The starting design was an antibody Fv set against a helical face of an Arm DNA-binding domain-containing protein from Bacteroidota. Its heavy chain supplied nearly the whole interface. The structures and binding effects described here are a prediction model's presumably reasonable guesses, and none was measured.

Target sequence: MLEKSFGLLYYLKQTKNQKNENRYIYLRITVDGERREISTKRQWISDQWNAQLGRTTGISEEAKELHSYLDLVSVKVYRAKTKLLEDNKPVTAENIKDVLIGKDEKKFHHGSISTS

Starting Fv, numbered sequentially along each chain: VH: QVQLTESGPGLVAPSQSLSITCTVSGFSLTNYEVHWVRQPPGKGLEWLVVIFQHNLKFYNSALKSRLSISKDNSKSQVFLKMNSLQTDDTAMYYCARFASGFYWGQGTTLTVSS VL: DIELTQSPATLSVTPGDSVSLSCRASQSISSDLHWYQQKSHESPRLLIKYASTLASGIPSRFSGSGSGTDFTLSINSVETEDFGMYFCQQSKDVPFTFGGGTKLEIK

Here is the predicted structure of the unmutated complex.
């Protein structure tokens, strides 16, 4: 019994009544059916996006730079997963997201009594 | 026990290619990234390349045109290839697993000489 | 690329002395800094991970501190087996980079 599932998907955030326009690229992290999403804070025009691959269809310098940036985001996810394994913490989509944003205890931030 | 063992040719003539195999045990290549680092005699450490769990790869930009990396998860092996060797490629070559720091192999010496 | 500057380049001490080795990063690397010992003709050995966490099997006379850009490796009461090279390495960004090293030698 090794791993059940772990997946990354880059996608354009859906808008209700939008055609060919720039949309934000999000990353979906899926672990055993649990998913969490983060914004890459990058945009791409929707008719130049391959939803199956989670990549642009272009070969321009702008497309290459975007793909390099998305690869660096993926690196951070892989390292977050490895950090959880090394710390003997559960590998879940929530825990990975918490490592990525640097706030493992962020859920308790609004209270100064999180020490208990 | 985490172990990494490099196996390479030892001596190679200039302009030839290097192929080095890193055999790992005590961890799975599906869960950990592996790097290659070299150290010329009497000098510091130079990072070369990483291969991640899902085959995402990053190369030292100065050497990218000459380097390739691949792996076989079922054999627990990582492969480094470097083309167009010159005498200044003479170094100790290490594979290393990164997870909260590097765990290093013993290294294998490459000498590039005519 | 993130540069790591180690100082001093060489540190000459007598066994029993306590010493500190410095590593400074060209930009913030949070606590993603690791320390290695390398003795002559050996591969590096992990001493400290994430700036301050002692690696398994490393004597408690070794300790690490710092965050951001300034990091310190301390050896309390140097022993004869401690002489050798010490390297810092950052894991904040690819490419990983190493400091130039500090040689710890007997006075």
């Amino acid at each position: 019994m090794l791993e059940k599932s772990f997946g990354l998907l880059y996608y354009l955030k859906q808008t209700k009544n939008q055609k060919n326009e720039n949309r934000y690229i999000y990353l979906r992290i899926t672990v055993d059916g649990e998913r969490r999403e983060i914004s890459t804070k990058r945009q791409w025009i929707s008719d130049q996006w391959n939803a199956q691959l989670g990549r642009t269809t272009g070969i321009s310098e702008e497309a290459k730079e975007l793909h390099s940036y998305l690869d660096l985001v993926s690196v951070k996810v892989y390292r977050a997963k490895t950090k959880l394994l090394e710390d003997n913490k559960p590998v879940t989509a929530e825990n990975i997201k918490d490592v990525l944003i640097g706030k493992d205890e962020k859920k308790f931030h609004h209270g100064s009594i999180s020490t208990s | 026990q985490v172990q990494l063992t490099e196996s390479g040719p030892g001596l190679v003539a200039p302009s030839q290619s290097l192929s080095i195999t890193c055999t790992v045990s005590g961890f799975s290549l599906t869960n950990y990234e592996v790097h290659w680092v070299r150290q010329p005699p009497g000098k510091g450490l130079e990072w070369l390349v990483v291969i991640f769990q899902h085959n995402l790869k990053f190369y030292n930009s100065a050497l990218k045109s000459r380097l390739s990396i691949s792996k076989d998860n079922s054999k627990s092996q990582v492969f480094l290839k470097m083309n167009s060797l010159q005498t200044d490629d003479t170094a100790m070559y290490y594979c290393a697993r990164f997870a909260s720091g590097f765990y290093w192999g013993q290294g294998t010496t490459l000498t590039v000489s005519s | 690329d993130i540069e790591l500057t180690q100082s001093p380049a060489t540190l000459s001490v007598t066994p029993g002395d306590s010493v500190s080795l410095s590593c400074r990063a060209s930009q913030s690397i949070s606590s993603d800094l690791h320390w290695y010992q390398q003795k002559s003709h050996e591969s590096p050995r992990l001493l400290i991970k994430y700036a301050s966490t002692l690696a398994s099997g490393i004597p408690s006379r070794f300790s690490g501190s710092g965050s951001g850009t300034d990091f310190t490796l301390s050896i309390n009461s140097v022993e004869t087996e401690d002489f050798g090279m010490y390297f810092c390495q950052q894991s904040k960004d690819v490419p990983f980079t190493f400091g130039g090293g500090t040689k710890l030698e007997i006075k």

Heavy CDR-H2 lay over target Asp71, Leu72, Val75 and Tyr78, while CDR-H1 and CDR-H3 reached toward Thr82, Leu85 and Glu86. Salt bridges joined heavy Glu33 to target Arg79 and heavy Arg97 to target Glu86. Each round was compared with the best design so far, called the reference.

## Round 1: heavy L56I

Heavy Leu56 rested against target Asp71 and Tyr78. Changing it to isoleucine was predicted to be deleterious, so leucine stayed. Ile56 kept Asp71 but lost Tyr78, perhaps because a side chain that branches nearer the backbone fitted the ring less well.

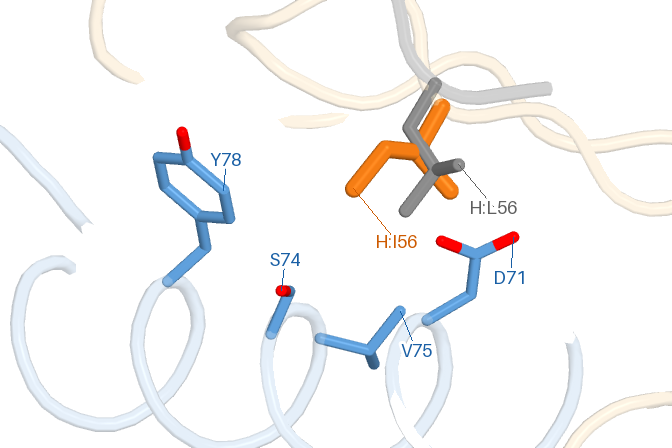
Heavy L56I near target Asp71, Ser74, Val75 and Tyr78, with the old side chain gray, the new one orange and target residues blue. These views use one predicted model apiece and draw its polar contacts as dashes; a bond that most other predictions lack is treated as absent in the text.

## Round 2: heavy F98Y, light K92Y/P95Y

Heavy Phe98 grazed target Thr82, while light Lys92 and Pro95 had no lasting target contact. Together, the tyrosines were predicted to be beneficial and entered the reference.

Heavy Tyr98 brushed target Arg79 and Thr82, and neither light tyrosine engaged the target. Light Val94 newly met target Leu72, while heavy Asn31 and Tyr32 loosened their hold around target Thr82, Leu85 and Glu86. The Fv may have settled differently, but no single mutation could be credited.

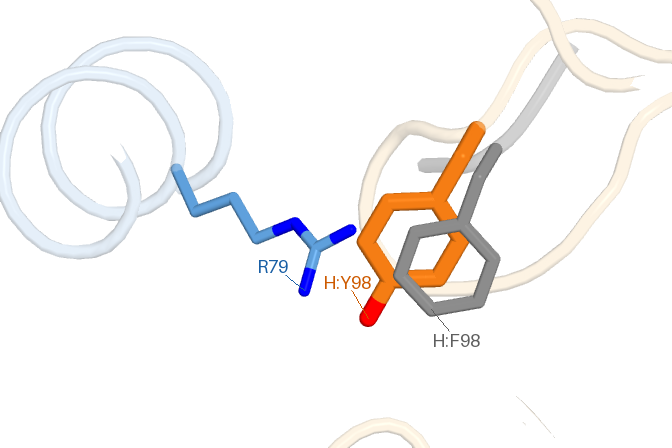
Heavy F98Y beside target Arg79.

## Round 3: light Y92R

Light Tyr92 had no stable partner on the target. Arginine was predicted to be neutral and was not kept. It found no partner either, suggesting that this position lay outside the working interface.

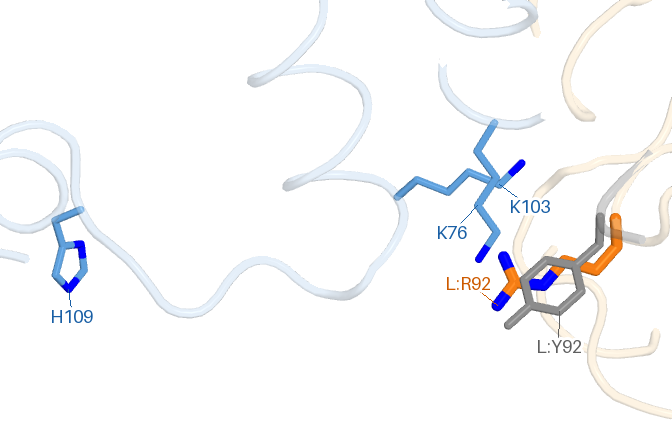
Light Y92R with target Lys76, Lys103 and His109.

## Round 4: heavy Y98A/A99S, light Y92H

Heavy Tyr98 skimmed target Arg79 and Thr82, heavy Ala99 sat against Glu86, and light Tyr92 was unengaged. The combination came out neutral in the prediction, leaving the reference unchanged.

Heavy Ser99 added a hydrogen bond to target Glu86, and heavy Asn31 and Tyr32 recovered their earlier contacts. Heavy Ala98 only grazed target Thr82, and light His92 remained free. Extra contacts did not guarantee a better design.

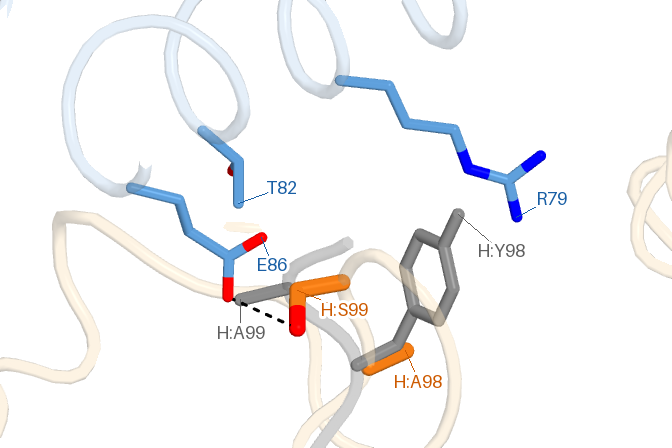
Heavy Y98A/A99S with target Arg79, Thr82 and Glu86.

## Round 5: heavy L56V, light D32H/Y92N

In this reference, heavy Leu56 leaned only on target Asp71, and light Asp32 and Tyr92 made no persistent contact. The set was predicted to be neutral and was dropped. Heavy Val56 scarcely reached target Asp71, and the light positions stayed unengaged. With Tyr78 already out of contact, shortening the leucine may have cost little.

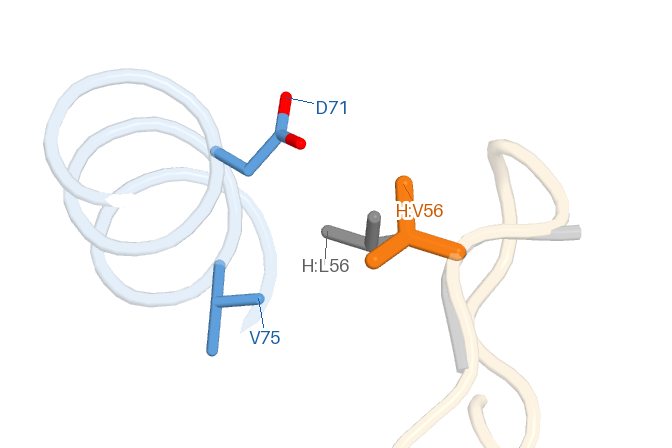
Heavy L56V near target Asp71 and Val75.

## Round 6: heavy F58W

Heavy Phe58 covered target Leu72 and Val75. The prediction for tryptophan was neutral, and phenylalanine remained. The larger ring held those contacts and extended to target Asp71, so either aromatic seemed able to cover this hydrophobic patch.

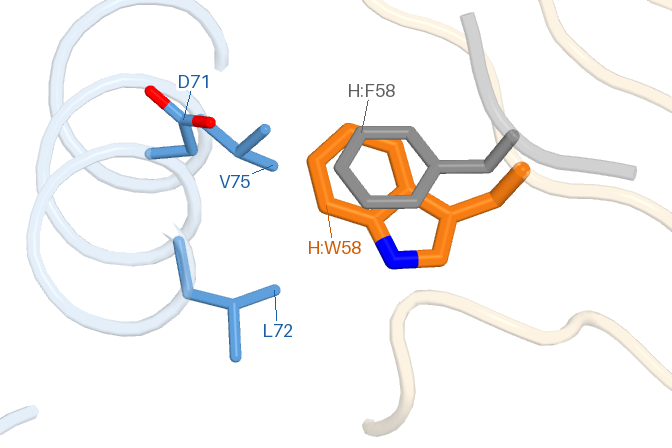
Heavy F58W with target Asp71, Leu72 and Val75.

## Round 7: heavy N31D

Heavy Asn31 lightly touched target Lys81 and Thr82. Aspartate was predicted to be beneficial and joined the reference. Its contacts were just as faint, so they did not explain the gain. A negative charge near Lys81 may have helped in this particular pose.

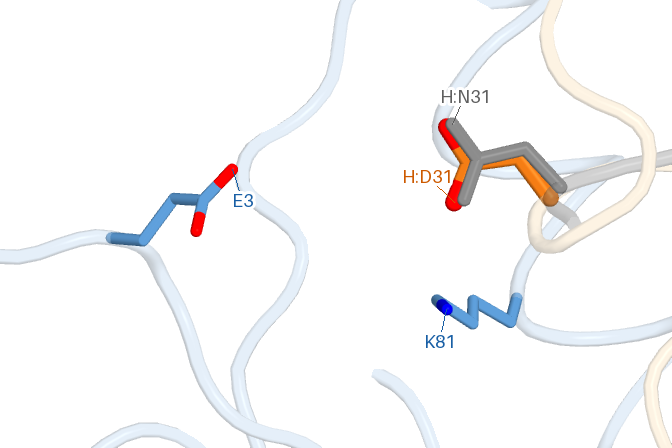
Heavy N31D near target Glu3 and Lys81.

## Round 8: heavy T30S

Heavy Thr30 had no regular contact with the target. Trimming it to serine was neutral by prediction, and threonine stayed. Ser30 was equally detached, so the missing methyl group probably had little to do.

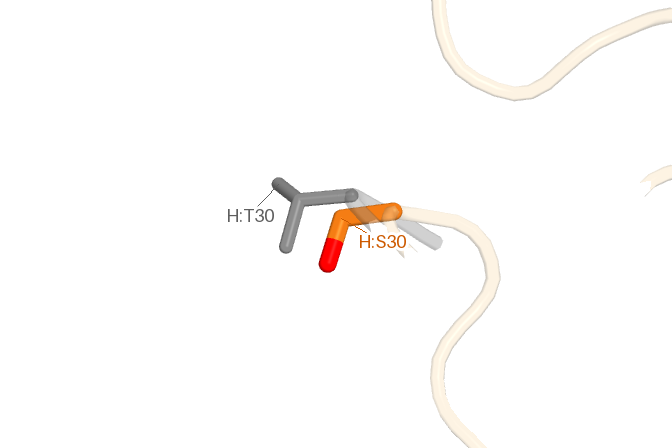
Heavy T30S, with no target residue close enough to be drawn.

## Round 9: light S91Q

Light Ser91 just reached target Arg79. Glutamine was predicted to be neutral and was not adopted. It brushed target Lys103 as well as Arg79, while light Val94 slipped off target Val75. The added length apparently bought no firm interaction.

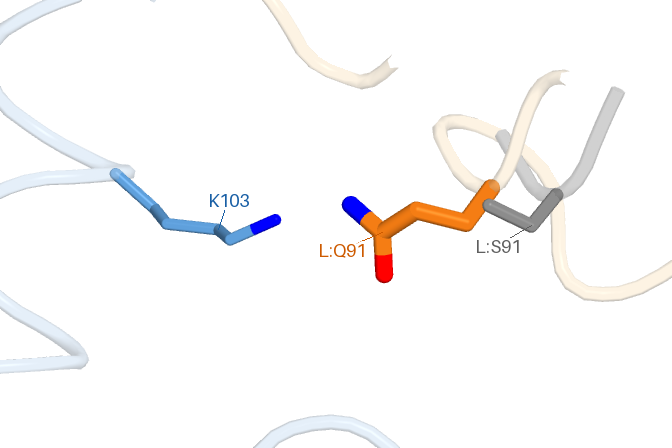
Light S91Q near target Lys103.

## Round 10: heavy H54K

Heavy His54 lay against target Tyr78. Lysine here was predicted to be beneficial, and this variant became the reference.

Lys54 kept Tyr78 and reached Phe6 on a target strand, packing against it and hydrogen bonding to its backbone. Lysine probably suited the site because its long hydrocarbon stem could lie along aromatic rings while its tip donated a hydrogen bond. Nearby, the backbones of heavy Thr30 and Asp31 bonded to target Lys81 and Thr82, respectively, and Asp31 met Leu85. Light Tyr50 lost contact with target Lys83.

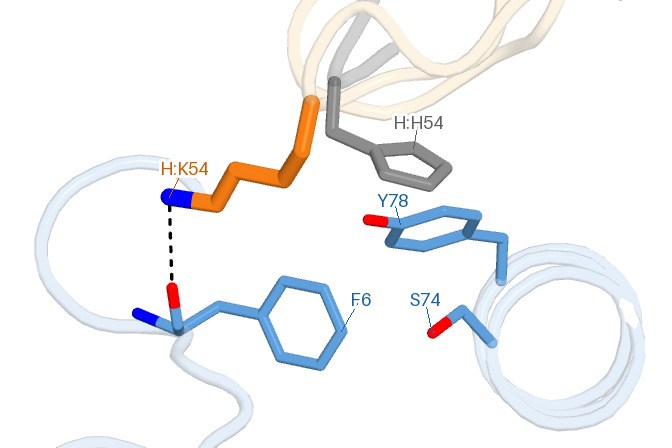
Heavy H54K with target Phe6, Ser74 and Tyr78.

## Round 11: heavy K54E

Heavy Lys54 spanned target Tyr78 and Phe6, including the Phe6 backbone. Reversing its charge was predicted to be deleterious, so lysine was retained. Glu54 touched only Tyr78. Being shorter and unable to donate a hydrogen bond when charged, it presumably could not replace the link to the strand.

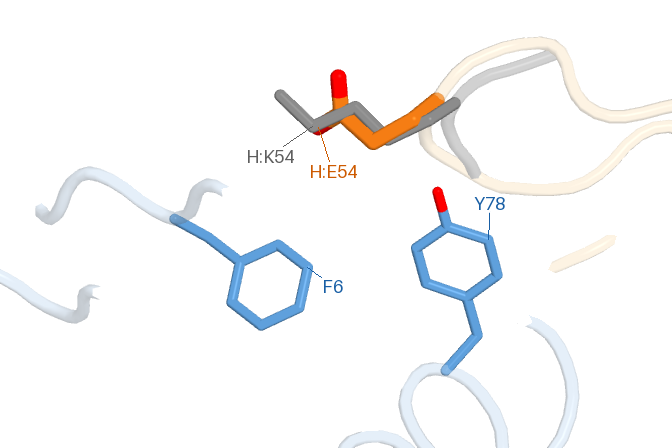
Heavy K54E with target Phe6 and Tyr78.

## Round 12: heavy R97L

Heavy Arg97 formed a salt bridge with target Glu86. The model predicted leucine to be deleterious, and arginine stayed. Leu97 lost touch with the target, and the backbone bond from heavy Asp31 to target Thr82 vanished too. The long, charged arginine probably anchored this end of the interface.

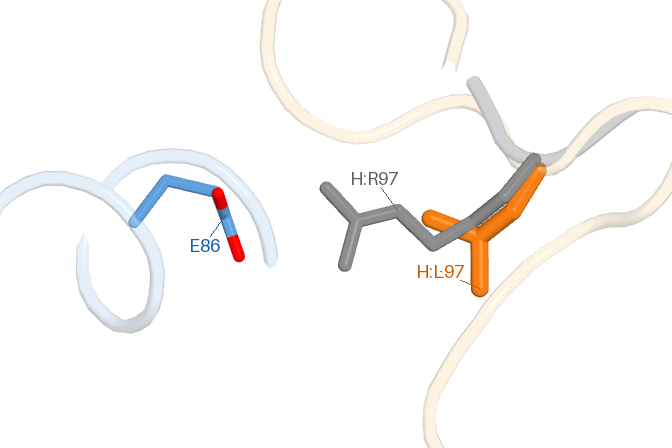
Heavy R97L near target Glu86.

## Round 13: heavy F52I/Q53R/L56Y

Heavy Phe52 lay across target Val75, Tyr78 and Arg79. Heavy Gln53 packed against target Tyr78 and hydrogen bonded to its backbone and to Thr82, while heavy Leu56 met Asp71 and Tyr78. Replacing them together was predicted to be strongly deleterious, and the reference stood.

Heavy Ile52 held only target Val75. Heavy Arg53 still packed and bonded with target Tyr78 but lost Thr82, and heavy Tyr56 traded Tyr78 for Val75. CDR-H1 also lost its bonds to target Lys81 and its contact with Leu85. New light-chain contacts with target Arg79 and Lys83 did not compensate. The close fit around Tyr78 had likely been disrupted, though the blame could not be divided.

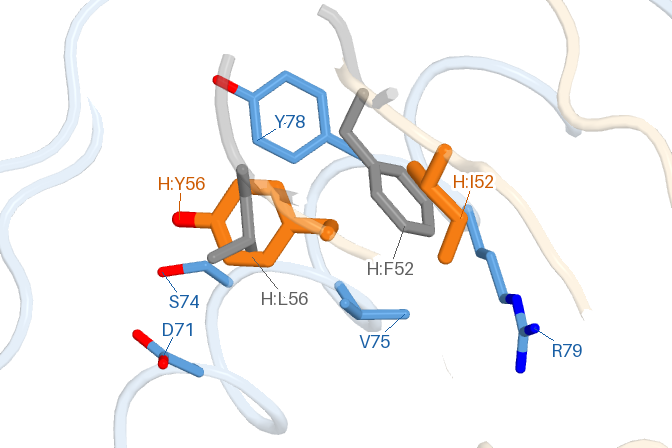
Heavy F52I/L56Y with target Asp71, Ser74, Val75, Tyr78 and Arg79.

## Round 14: heavy D31N

Heavy Asp31 now formed a salt bridge with target Lys81, bonded to Thr82 through its own backbone and rested on Leu85. Returning to asparagine was predicted to be neutral, and aspartate was kept. Asn31 hydrogen bonded to Lys81 and preserved the rest. With heavy Lys54 in place, a small polar partner seemed sufficient, charged or not.

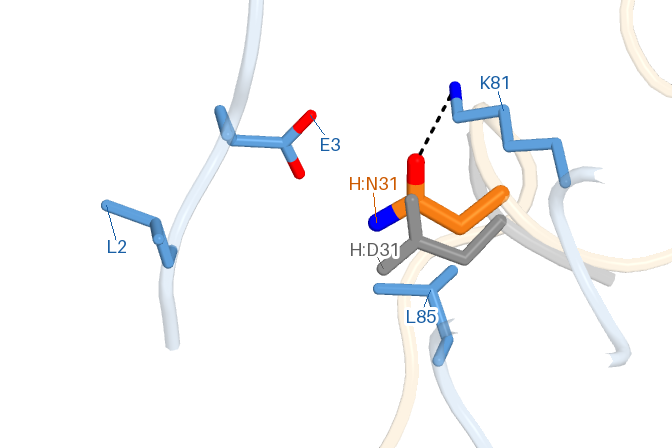
Heavy D31N with target Leu2, Glu3, Lys81 and Leu85.

## Round 15: heavy D31R/R97K, light F96G

Heavy Asp31 engaged target Lys81, Thr82 and Leu85, heavy Arg97 paired with Glu86, and light Phe96 pressed against Arg79. This combination was predicted to be deleterious and was discarded.

Heavy Arg31 kept only target Leu85, while heavy Lys97 and light Gly96 made no lasting contact. Heavy Thr30 and Tyr32 also lost contacts, although heavy Tyr98, heavy Ser100 and light Ser91 gained some. Repulsion from target Lys81, lysine's shorter reach and the missing ring could each have contributed.

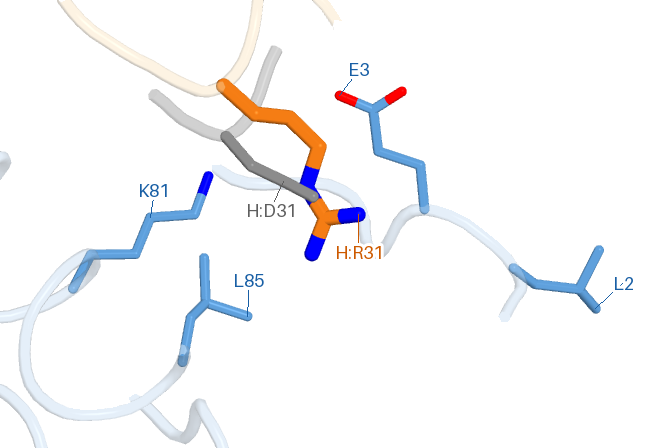
Heavy D31R with target Leu2, Glu3, Lys81 and Leu85.

## Round 16: heavy S28H/D31F/E33Q

Heavy Ser28 grazed target Glu3. Heavy Asp31 held target Lys81, Thr82 and Leu85, and heavy Glu33 paired with Arg79. The prediction was strongly deleterious, so the reference was unchanged. The variant could not be placed reliably on the target, leaving its contacts unknown. Removing acidic partners for both Arg79 and Lys81 was a plausible cause, as was the added bulk.

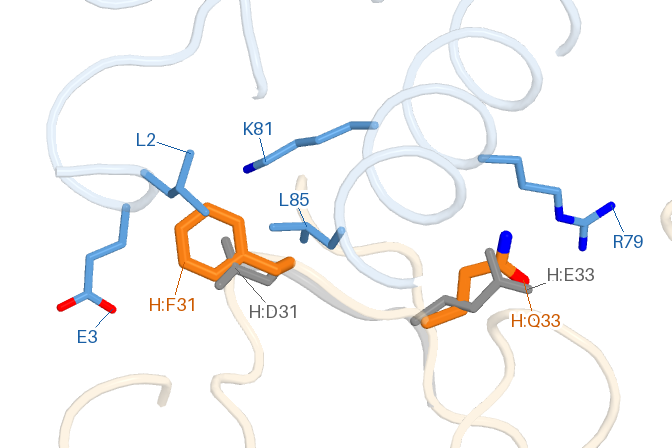
Heavy D31F/E33Q laid onto the reference pose, with target Leu2, Glu3, Arg79, Lys81 and Leu85.

## What this target wants

The best design came from round 10 and carried heavy N31D/H54K/F98Y and light K92Y/P95Y. It was predicted to be far better than the start, with a confidently modelled interface.

Final Fv: VH: QVQLTESGPGLVAPSQSLSITCTVSGFSLTDYEVHWVRQPPGKGLEWLVVIFQKNLKFYNSALKSRLSISKDNSKSQVFLKMNSLQTDDTAMYYCARYASGFYWGQGTTLTVSS VL: DIELTQSPATLSVTPGDSVSLSCRASQSISSDLHWYQQKSHESPRLLIKYASTLASGIPSRFSGSGSGTDFTLSINSVETEDFGMYFCQQSYDVYFTFGGGTKLEIK

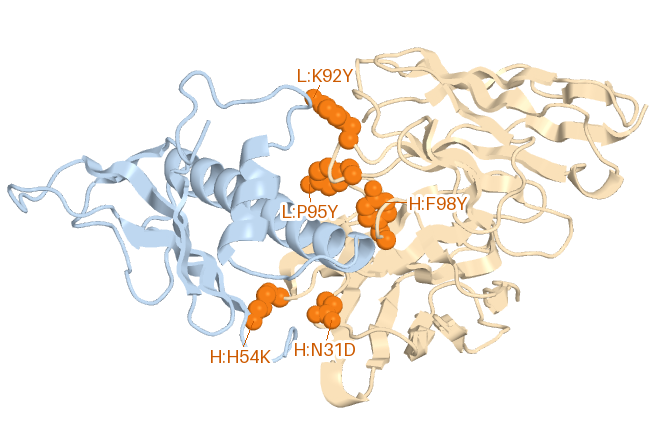
The whole final complex, with the target pale blue, the binder pale orange and side chains that differ from the start as orange spheres.

The predictions favored nonpolar cover for target Leu72, Val75 and Tyr78, supplied by heavy Phe52, Leu56, an aromatic at heavy 58 and light Val94. Heavy Gln53 added hydrogen bonds to this helix, and a long donor, lysine, at heavy 54 extended the interface to target Phe6.

Farther along, they favored complementary polar partners: heavy Glu33 and the ring of light Phe96 at target Arg79, aspartate or asparagine at heavy 31 for Lys81, and heavy Arg97 with Tyr32 at Glu86. Heavy Glu33, Phe52 and Gln53 and light Phe96 were changed only in combinations, so their individual importance remained uncertain.

The predictions argued against glutamate at heavy 54, isoleucine at heavy 56, losing heavy Arg97, and combinations that disturbed the fit around target Tyr78 or removed its neighbors' charged partners. Substitutions at heavy 30 and light 91 and 92 made little predicted difference.